Side-chain swaps in an antibody Fv against a plant CCR4-Not component

The starting design is an antibody Fv whose loops lie across a helical face of the target, a CCR4-Not complex component Not N-terminal domain-containing protein from Mesangiospermae (possibly a single domain of it). All structures and outcomes here are computed and untested by experiment.

Target: MLDPFRHGSQPKTPGRREIDRVLKKVQEGVEVFDSIWNKVYFTENANQKEKFEADLKKEIEKLQRYRDQIKTWIQSSEIKDKKKLVPLMSSLSWMLARLLNEK

Starting design: VH: EVQLVQSGAEVKKPGSSVKVSCKASGYTSTARRIHWVRQAPGQGLEWIGYIHPKNGLTKYAQKFQGRVTLTSDKSTSTAYMELSSLRSEDTAVYYCARARPLQPVLDVWGQGTTVTVSS VL: DIQMTQSPSSLSASVGDRVTITCRASEHIGNYLSWYQQKPGKVPKLLIYNANFLEEGVPSRFSGSGSGTDFTLTISSLQPEDVATYYCQHNGPFTLTFGQGTRLEIK

In silico complex, binder last:
């Protein structure tokens, strides 16, 4: 039985332009997250705090998806230059662990 | 390319106030917290507090609560530290520094502003 | 408040020596620790973040280790340009705490 894999129909490896776009989106996302995190921490009004916590949750979920995508790219043998990906993956994992699993 | 440039040295009398500026360039200044750290002659680094320029929120170290005010001006990308009721032990070099959001470490430092409090 | 205690307060070593500086937190801080170098007359410079990640442009003779409460900065082979005071720092989410510093000199 021949290999069922198809030739060149659906690339699974992102181009450099897509990697750069995601890196930029992650940078923007963590900056937005930091601003909202400050609001959650310092807001005393219960209704406003609940709103900011909901906003923070959305940013966390977006950053988790980026972290998972970057993890997939780091594990790919088809991506040769991982210099920007590994430090960013480590930083995202560190931040998410700090925020989701306090201590 | 990324720089924090501080205002010049100040000589102040006890009981007065000082306001130090920190102008950011080379990045979007509202994107990162600005921390303030001082260092008395021959002494270690002492954290004063931070401001987030996007929303104006501040956190001060307990020791400085009530005497320090951090502000920022988005239009000039400039953060300010004002310290009131100055005493001789406030003589120090005052630094501003930019924090990383994912790695809350101080990755870019201003050149420092010497504040001398003497009669 | 978390306190950071560095050891030793000062030391003198020869070029080529392996130098070890320690930092102890008053409570468990995970890997939320950074190391800074301040050369005489200069502003502080970030060396290591998240306990063991080397900042870009920092020589590979510098390394960090530890987690929890006990942390170590190591210079594998001391160079003349490494004369400085070294600070550890706990990175709280909204507060920072510096160690008292370790002054390193060449014999």
């Amino acid at each position: 039985m021949l290999d069922p894999f198809r030739h060149g129909s659906q690339p699974k490896t992102p181009g450099r332009r897509e990697i750069d776009r995601v890196l930029k989106k992650v940078q923007e996302g963590v900056e937005v997250f930091d601003s909202i995190w400050n609001k959650v921490y310092f807001t005393e009004n219960a209704n406003q705090k609940e709103k900011f916590e909901a906003d923070l949750k959305k940013e966390i979920e977006k950053l988790q998806r980026y972290r998972d995508q970057i993890k997939t790219w780091i594990q790919s043998s088809e991506i040769k230059d991982k210099k920007k990906l590994v430090p960013l993956m480590s930083s995202l994992s560190w931040m998410l662990a700090r925020l989701l699993n306090e201590k | 390319e990324v720089q924090l440039v501080q205002s010049g040295a100040e000589v102040k009398k006890p009981g007065s106030s000082v306001k130090v500026s920190c102008k950011a360039s080379g990045y979007t200044s509202t994107a990162r917290r600005i921390h303030w750290v001082r260092q008395a002659p021959g002494q270690g680094l002492e954290w004063i507090g931070y401001i987030h320029p996007k929303n104006g929120l501040t956190k001060y170290a307990q020791k400085f609560q009530g005497r320090v005010t951090l502000t920022s001006d988005k239009s000039t990308s400039t953060a300010y530290m004002e310290l009131s009721s100055l005493r001789s032990e406030d003589t120090a070099v005052y630094y501003c520094a930019r924090a990383r959001p994912l790695q809350p470490v101080l990755d870019v430092w201003g050149q420092g502003t010497t504040v001398t409090v003497s009669s | 408040d978390i306190q950071m205690t560095q050891s030793p307060s000062s030391l003198s070593a020869s070029v080529g020596d392996r130098v070890t500086i320690t930092c102890r937190a008053s409570e468990h801080i995970g890997n939320y620790l950074s190391w800074y170098q301040q050369k005489p007359g200069k502003v502080p410079k970030l060396l290591i973040y998240n306990a063991n990640f080397l900042e870009e442009g920092v020589p590979s003779r510098f390394s960090g280790s530890g987690s929890g409460t006990d942390f170590t900065l190591t210079i594998s082979s001391l160079q003349p340009e490494d004369v400085a005071t070294y600070y550890c720092q706990h990175n709280g989410p909204f507060t920072l705490t510096f160690g008292q510093g370790t002054r390193l000199e060449i014999k």

Numbering runs sequentially along each chain, not by an antibody scheme. H: and L: mark the binder's heavy and light chains, and unprefixed residues are the target's. Heavy CDR1 and CDR2 follow the helix from Glu31 to Phe42, heavy CDR3 reaches between Val30 and Met95, and the light chain covers Trp37, Trp94 and Arg98. Each mutant is compared with the parent, the best design so far.

The first mutant combines H:R33G and H:K59R. H:Arg33 in CDR1 forms a salt bridge with Asp34, and H:Lys59 in CDR2 rests against Phe42. The parent is predicted to be by far the better binder. The mutant cannot be placed reliably, perhaps because glycine removes the charge pair.

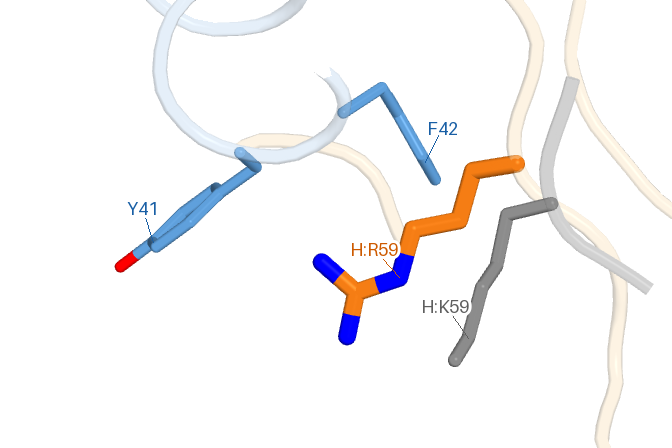
H:K59R beside Tyr41 and Phe42, with the old side chain gray, the new one orange and target residues blue. Here and below, any dashes link polar atoms that lie close in one sampled model; a bond that most other predictions lack is treated as absent in the text.

H:A31T and H:Y50F alter a contact with Glu31 and a hydrogen bond to Asn38, respectively. This mutant is expected to bind about as tightly as the parent, which is retained. H:Thr31 still meets Glu31, while H:Phe50, lacking the hydroxyl, turns to Phe42. The aromatic contact may offset the lost bond.

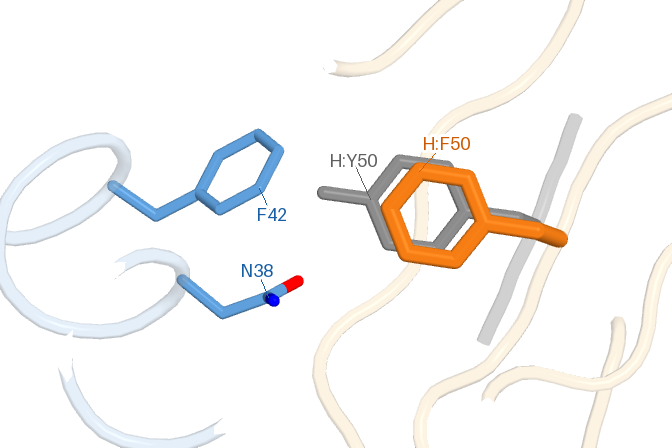
H:Y50F with Asn38 and Phe42.

Next come H:T58L, at a residue grazing Phe42, and L:Y32F, at a CDR1 ring lying against Trp94 and Arg98. Predicted affinity falls sharply. No dependable binding geometry emerges, so the cost cannot be assigned to either swap.

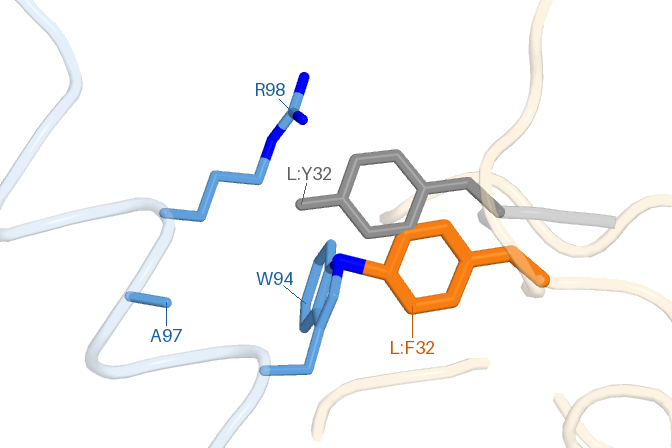
L:Y32F with Trp94, Ala97 and Arg98.

H:Q103S shortens a CDR3 residue that hydrogen-bonds to Ser91, and L:Y32S removes the ring beside Trp94 and Arg98. The parent remains much the stronger predicted binder. The mutant's placement is uncertain; the serines may be too short to reach those partners.

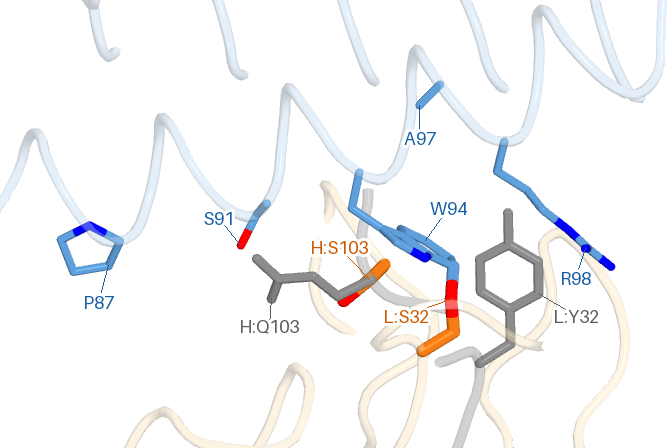
L:Y32S and H:Q103S with Pro87, Ser91, Trp94 and Arg98.

H:L102M changes the CDR3 leucine nestled among Val30, Ser91, Leu92 and Met95. It comes with L:N31Y and L:N50F, at asparagines that respectively hydrogen-bond to and touch Trp94. Modelled binding is far weaker. With no reliable complex, crowding of Trp94 by the added rings is only a conjecture.

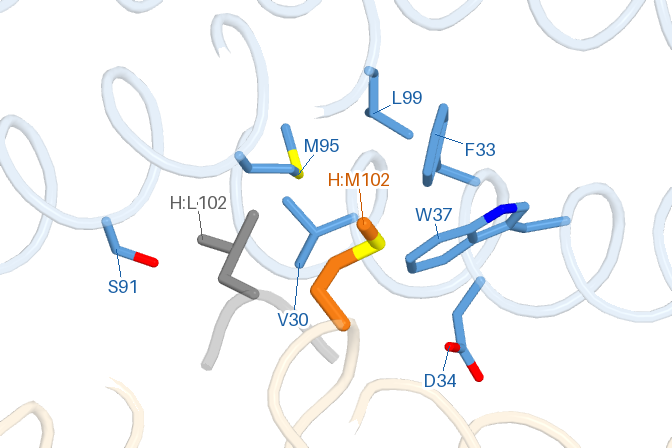
H:L102M with Val30, Ser91, Met95 and their neighbours.

H:L57I affects a CDR2 contact with Asn38, Lys39 and Phe42, and L:F94T a CDR3 contact with Trp37, Asn38 and Tyr41. Affinity is expected to decrease. H:Ile57 loses Lys39, and L:Thr94 meets only Tyr41 and Phe42. L:Tyr49 gains Pro87, but other light-chain contacts with Trp37, Trp94 and Arg98 lapse, suggesting a looser fit.

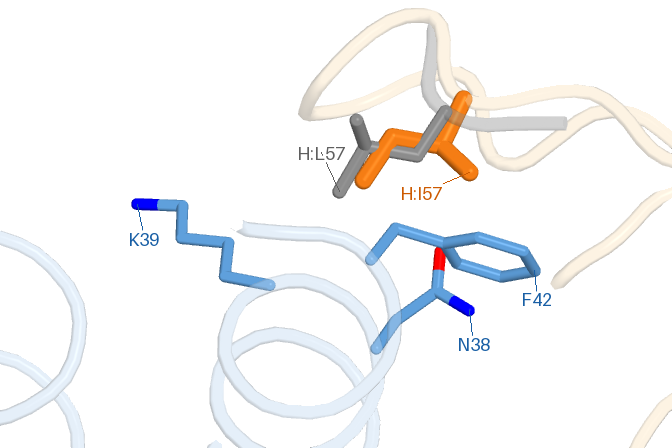
H:L57I with Asn38, Lys39 and Phe42.

H:L102F puts a ring in the leucine's site between Val30 and Met95, while L:F94Y adds a hydroxyl to the ring beside Trp37 and Tyr41. The parent is predicted to bind far better. The mutant finds no well-defined position, possibly because one or both sites lack room.

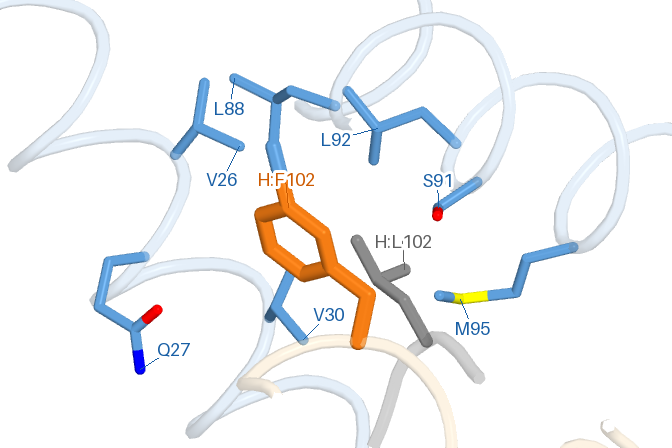
H:L102F with Val30, Leu88, Ser91, Leu92 and Met95.

L:Y32E replaces the ring against Trp94 and Arg98, and L:F94H the ring against Trp37, Asn38 and Tyr41. Modelled binding is far tighter, and this mutant becomes the parent. L:Glu32 forms a salt bridge with Arg98 and a hydrogen bond to Trp94, whereas L:His94 keeps only Tyr41. The new charge pair probably outweighs the losses, which include a backbone hydrogen bond from L:Asn91 to Arg98.

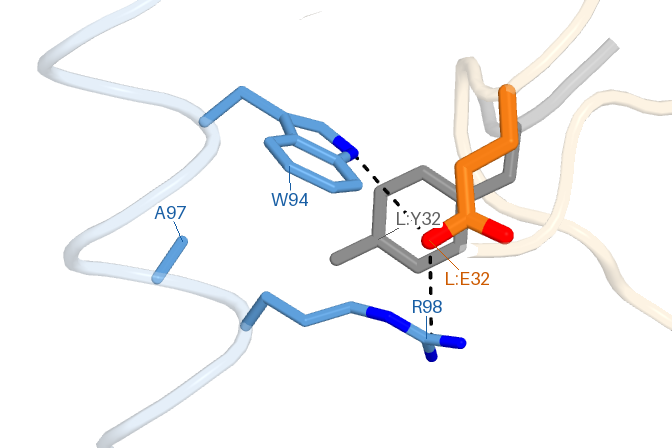
L:Y32E with Trp94, Ala97 and Arg98.

H:R33S, H:Y50R and H:L57I alter the Asp34 salt bridge, the Asn38 hydrogen bond and the contact spanning Asn38 to Phe42. Predicted affinity drops steeply. H:Arg50 and H:Ile57 preserve their predecessors' contacts, but H:Ser33 scarcely reaches Asp34, making the lost salt bridge the likeliest cause.

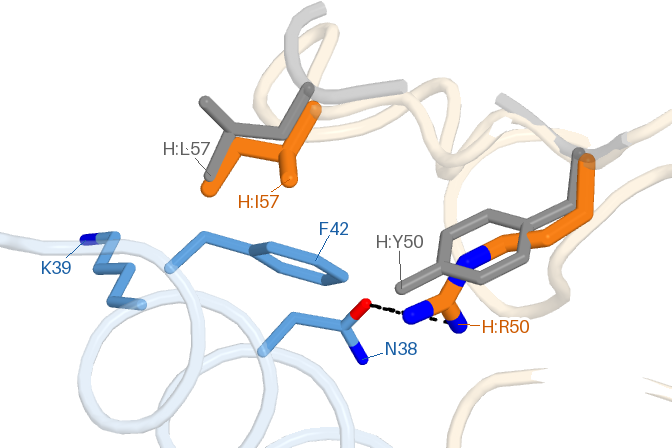
H:L57I and H:Y50R with Asn38, Lys39 and Phe42.

H:R33Q offers Asp34 a neutral amide in place of arginine, again alongside H:L57I near Lys39 and Phe42. The parent is much the better binder in the prediction. H:Gln33 only brushes Asp34 and Asn38, and L:Glu32 loses Trp94. Polarity seems no substitute for charge, although H:L57I may share the blame.

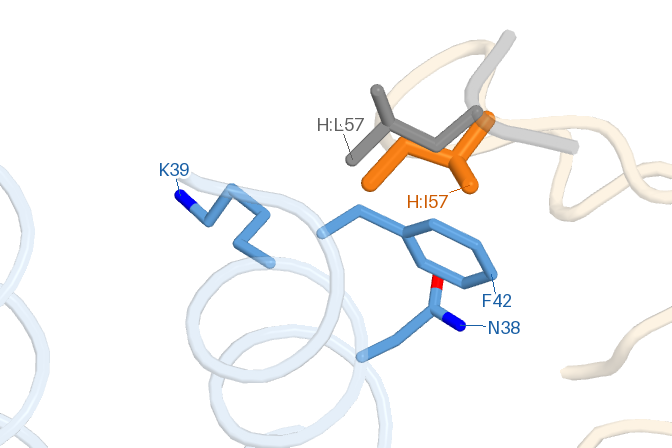
H:L57I with Asn38, Lys39 and Phe42.

L:N31H changes a residue now at the fringe of Trp94, and L:H94F restores phenylalanine beside Tyr41. This mutant is expected to bind more tightly and becomes the parent. L:His31 makes no persistent contact, but L:Phe94 regains Trp37 and Asn38, and heavy CDR2 strengthens its contacts with Ser35 and Asn38. Phenylalanine appears to fill this aromatic patch better, which also points to L:Glu32 as the source of the earlier gain.

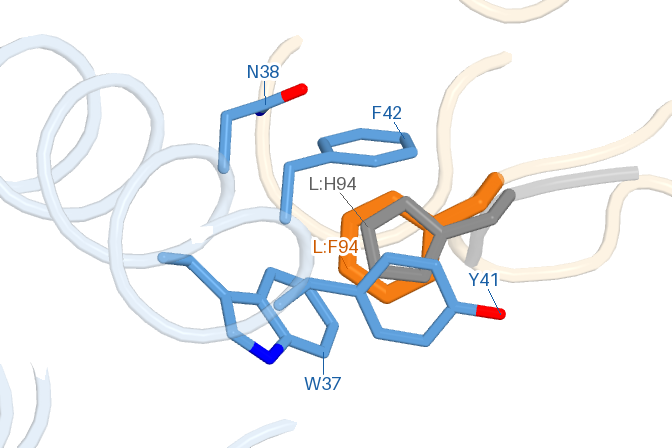
L:H94F with Trp37, Asn38, Tyr41 and Phe42.

H:N55T, H:L57N and H:P104K follow. H:Asn55 hydrogen-bonds to Ser35, H:Leu57 touches Asn38, Lys39 and Phe42, and H:Pro104 has no lasting contact in this parent. Predicted affinity increases, and all three swaps carry forward. H:Thr55 rests on Ser35 and Lys39, H:Asn57 keeps Asn38 and Phe42, and H:Lys104 reaches Trp37. H:Gln103 recovers its hydrogen bond to Ser91, while L:Glu32 loses its bond to Trp94. Lysine's long chain may help by covering the indole, but no swap is isolated.

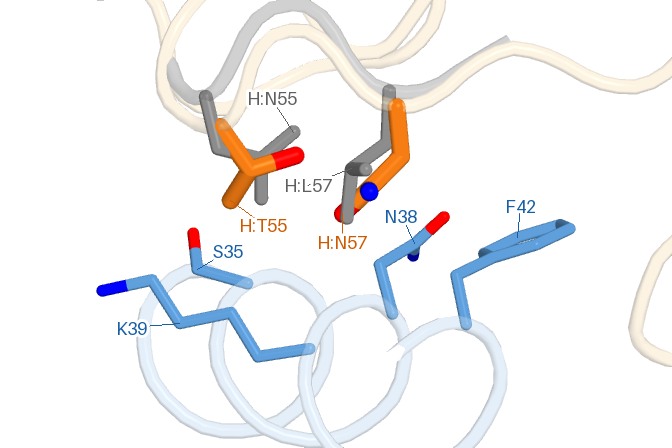
H:L57N and H:N55T with Ser35, Asn38, Lys39 and Phe42.

H:P101T alters a contact with Val30, Glu31 and Asp34, H:L102E the leucine between Val30 and Met95, and L:E32A the partner of Arg98. The parent is predicted to outperform this mutant by a wide margin. H:Thr101 keeps its contacts, but H:Glu102 loses Leu92 and Met95, and L:Ala32 hardly meets Arg98. A charge in a nonpolar site and a broken salt bridge are both plausible costs.

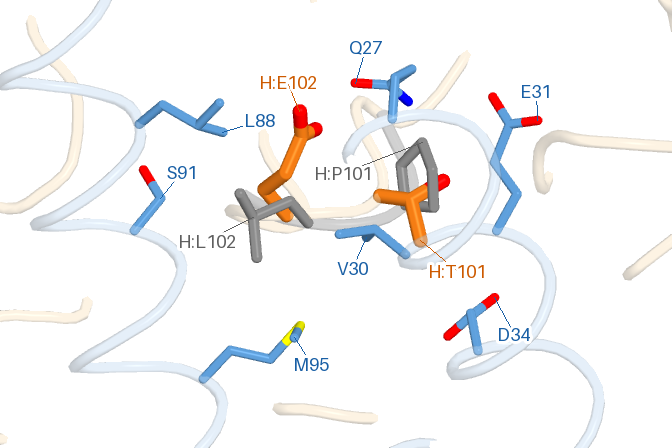
H:L102E and H:P101T with Val30, Glu31, Asp34, Ser91 and Met95.

H:V105F enlarges a CDR3 residue with no regular target contact, and L:F94Y modifies the ring among Trp37, Asn38, Tyr41 and Phe42. Modelled binding is much weaker. The complex is poorly defined, as in the earlier L:F94Y mutant, so the hydroxyl is suspect, though never tested alone.

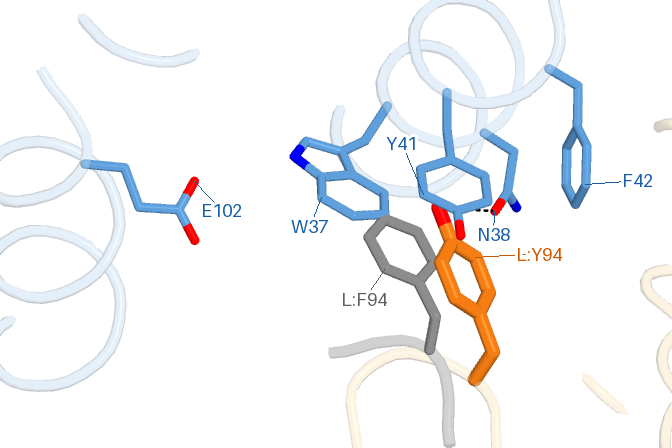
L:F94Y with Trp37, Asn38, Tyr41, Phe42 and Glu102.

H:A31K lengthens the residue beside Glu31, and H:L102I moves the branch point of the side chain between Val30 and Met95. Affinity is expected to decline. Both residues keep the same partners, and H:Lys31 forms no salt bridge. The contacts do not explain the loss.

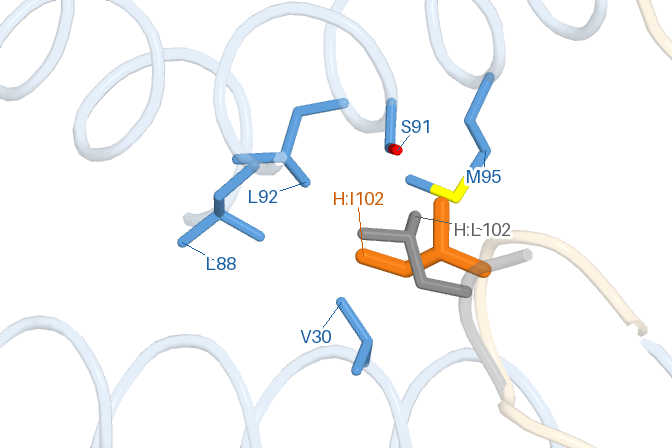
H:L102I with Val30, Leu88, Ser91, Leu92 and Met95.

H:T58I changes the residue skirting Phe42, and L:E32R reverses the charge paired with Arg98. The parent is far ahead in predicted binding. H:Ile58 remains peripheral, while L:Arg32 touches Trp94 but brings a positive charge close to Arg98, which also loses L:Pro93. Repulsion is the likely explanation.

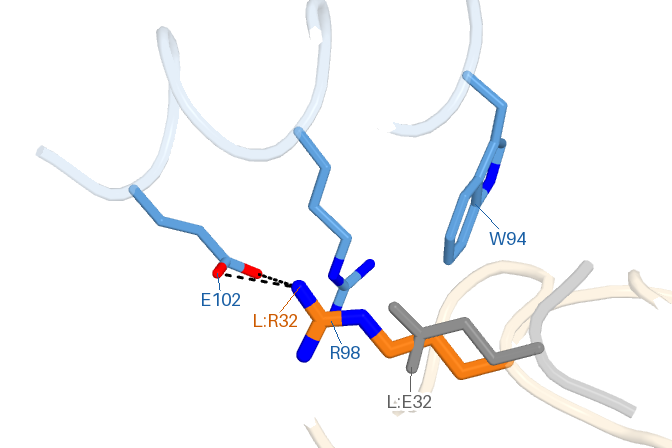
L:E32R with Trp94, Arg98 and Glu102.

H:N57A trims a contact with Asn38 and Phe42, and H:L102Y replaces the leucine among Val30, Ser91, Leu92 and Met95. The mutant is predicted to bind far less tightly. H:Ala57 keeps its partners, but H:Tyr102 trades Leu92 and Met95 for Leu88, suggesting that the ring cannot sit where leucine does.

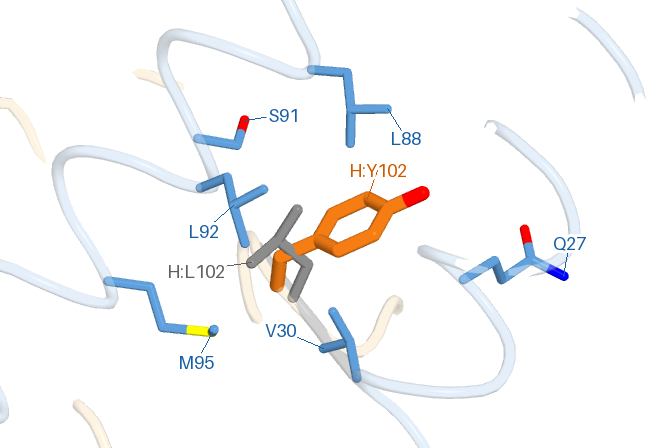
H:L102Y with Val30, Leu88, Ser91, Leu92 and Met95.

The best design carries H:N55T, H:L57N, H:P104K, L:N31H and L:Y32E. Its interface is modelled with confidence, and it is predicted to bind far better than the starting design.

Final design: VH: EVQLVQSGAEVKKPGSSVKVSCKASGYTSTARRIHWVRQAPGQGLEWIGYIHPKTGNTKYAQKFQGRVTLTSDKSTSTAYMELSSLRSEDTAVYYCARARPLQKVLDVWGQGTTVTVSS VL: DIQMTQSPSSLSASVGDRVTITCRASEHIGHELSWYQQKPGKVPKLLIYNANFLEEGVPSRFSGSGSGTDFTLTISSLQPEDVATYYCQHNGPFTLTFGQGTRLEIK

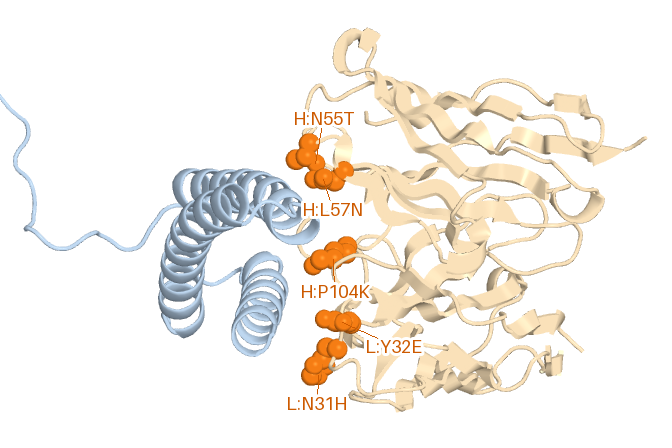
The final complex, with the target pale blue, the binder pale orange and side chains that differ from the start as orange spheres.

The predictions favor opposite charges facing the target's charged residues: H:Arg33 for Asp34 and L:Glu32 for Arg98, with H:Arg32 pairing with Glu31, although that position was never varied. They favor leucine at H:102 for the largely nonpolar site formed by Val30, Leu92 and Met95, and phenylalanine at L:94 for the aromatic patch around Trp37 and Tyr41. H:Gln103 supplies a hydrogen bond to Ser91, and H:Thr55, H:Asn57 and H:Lys104 are favored as a set. Threonine at H:31 and phenylalanine at H:50 appear tolerated together.

The predictions disfavor a neutral residue at H:33, a positive or very small one at L:32, tyrosine or threonine at L:94, and every tested replacement of H:Leu102, even isoleucine. Because all swaps came in combinations, these preferences are inferences from recurring patterns and modelled contacts.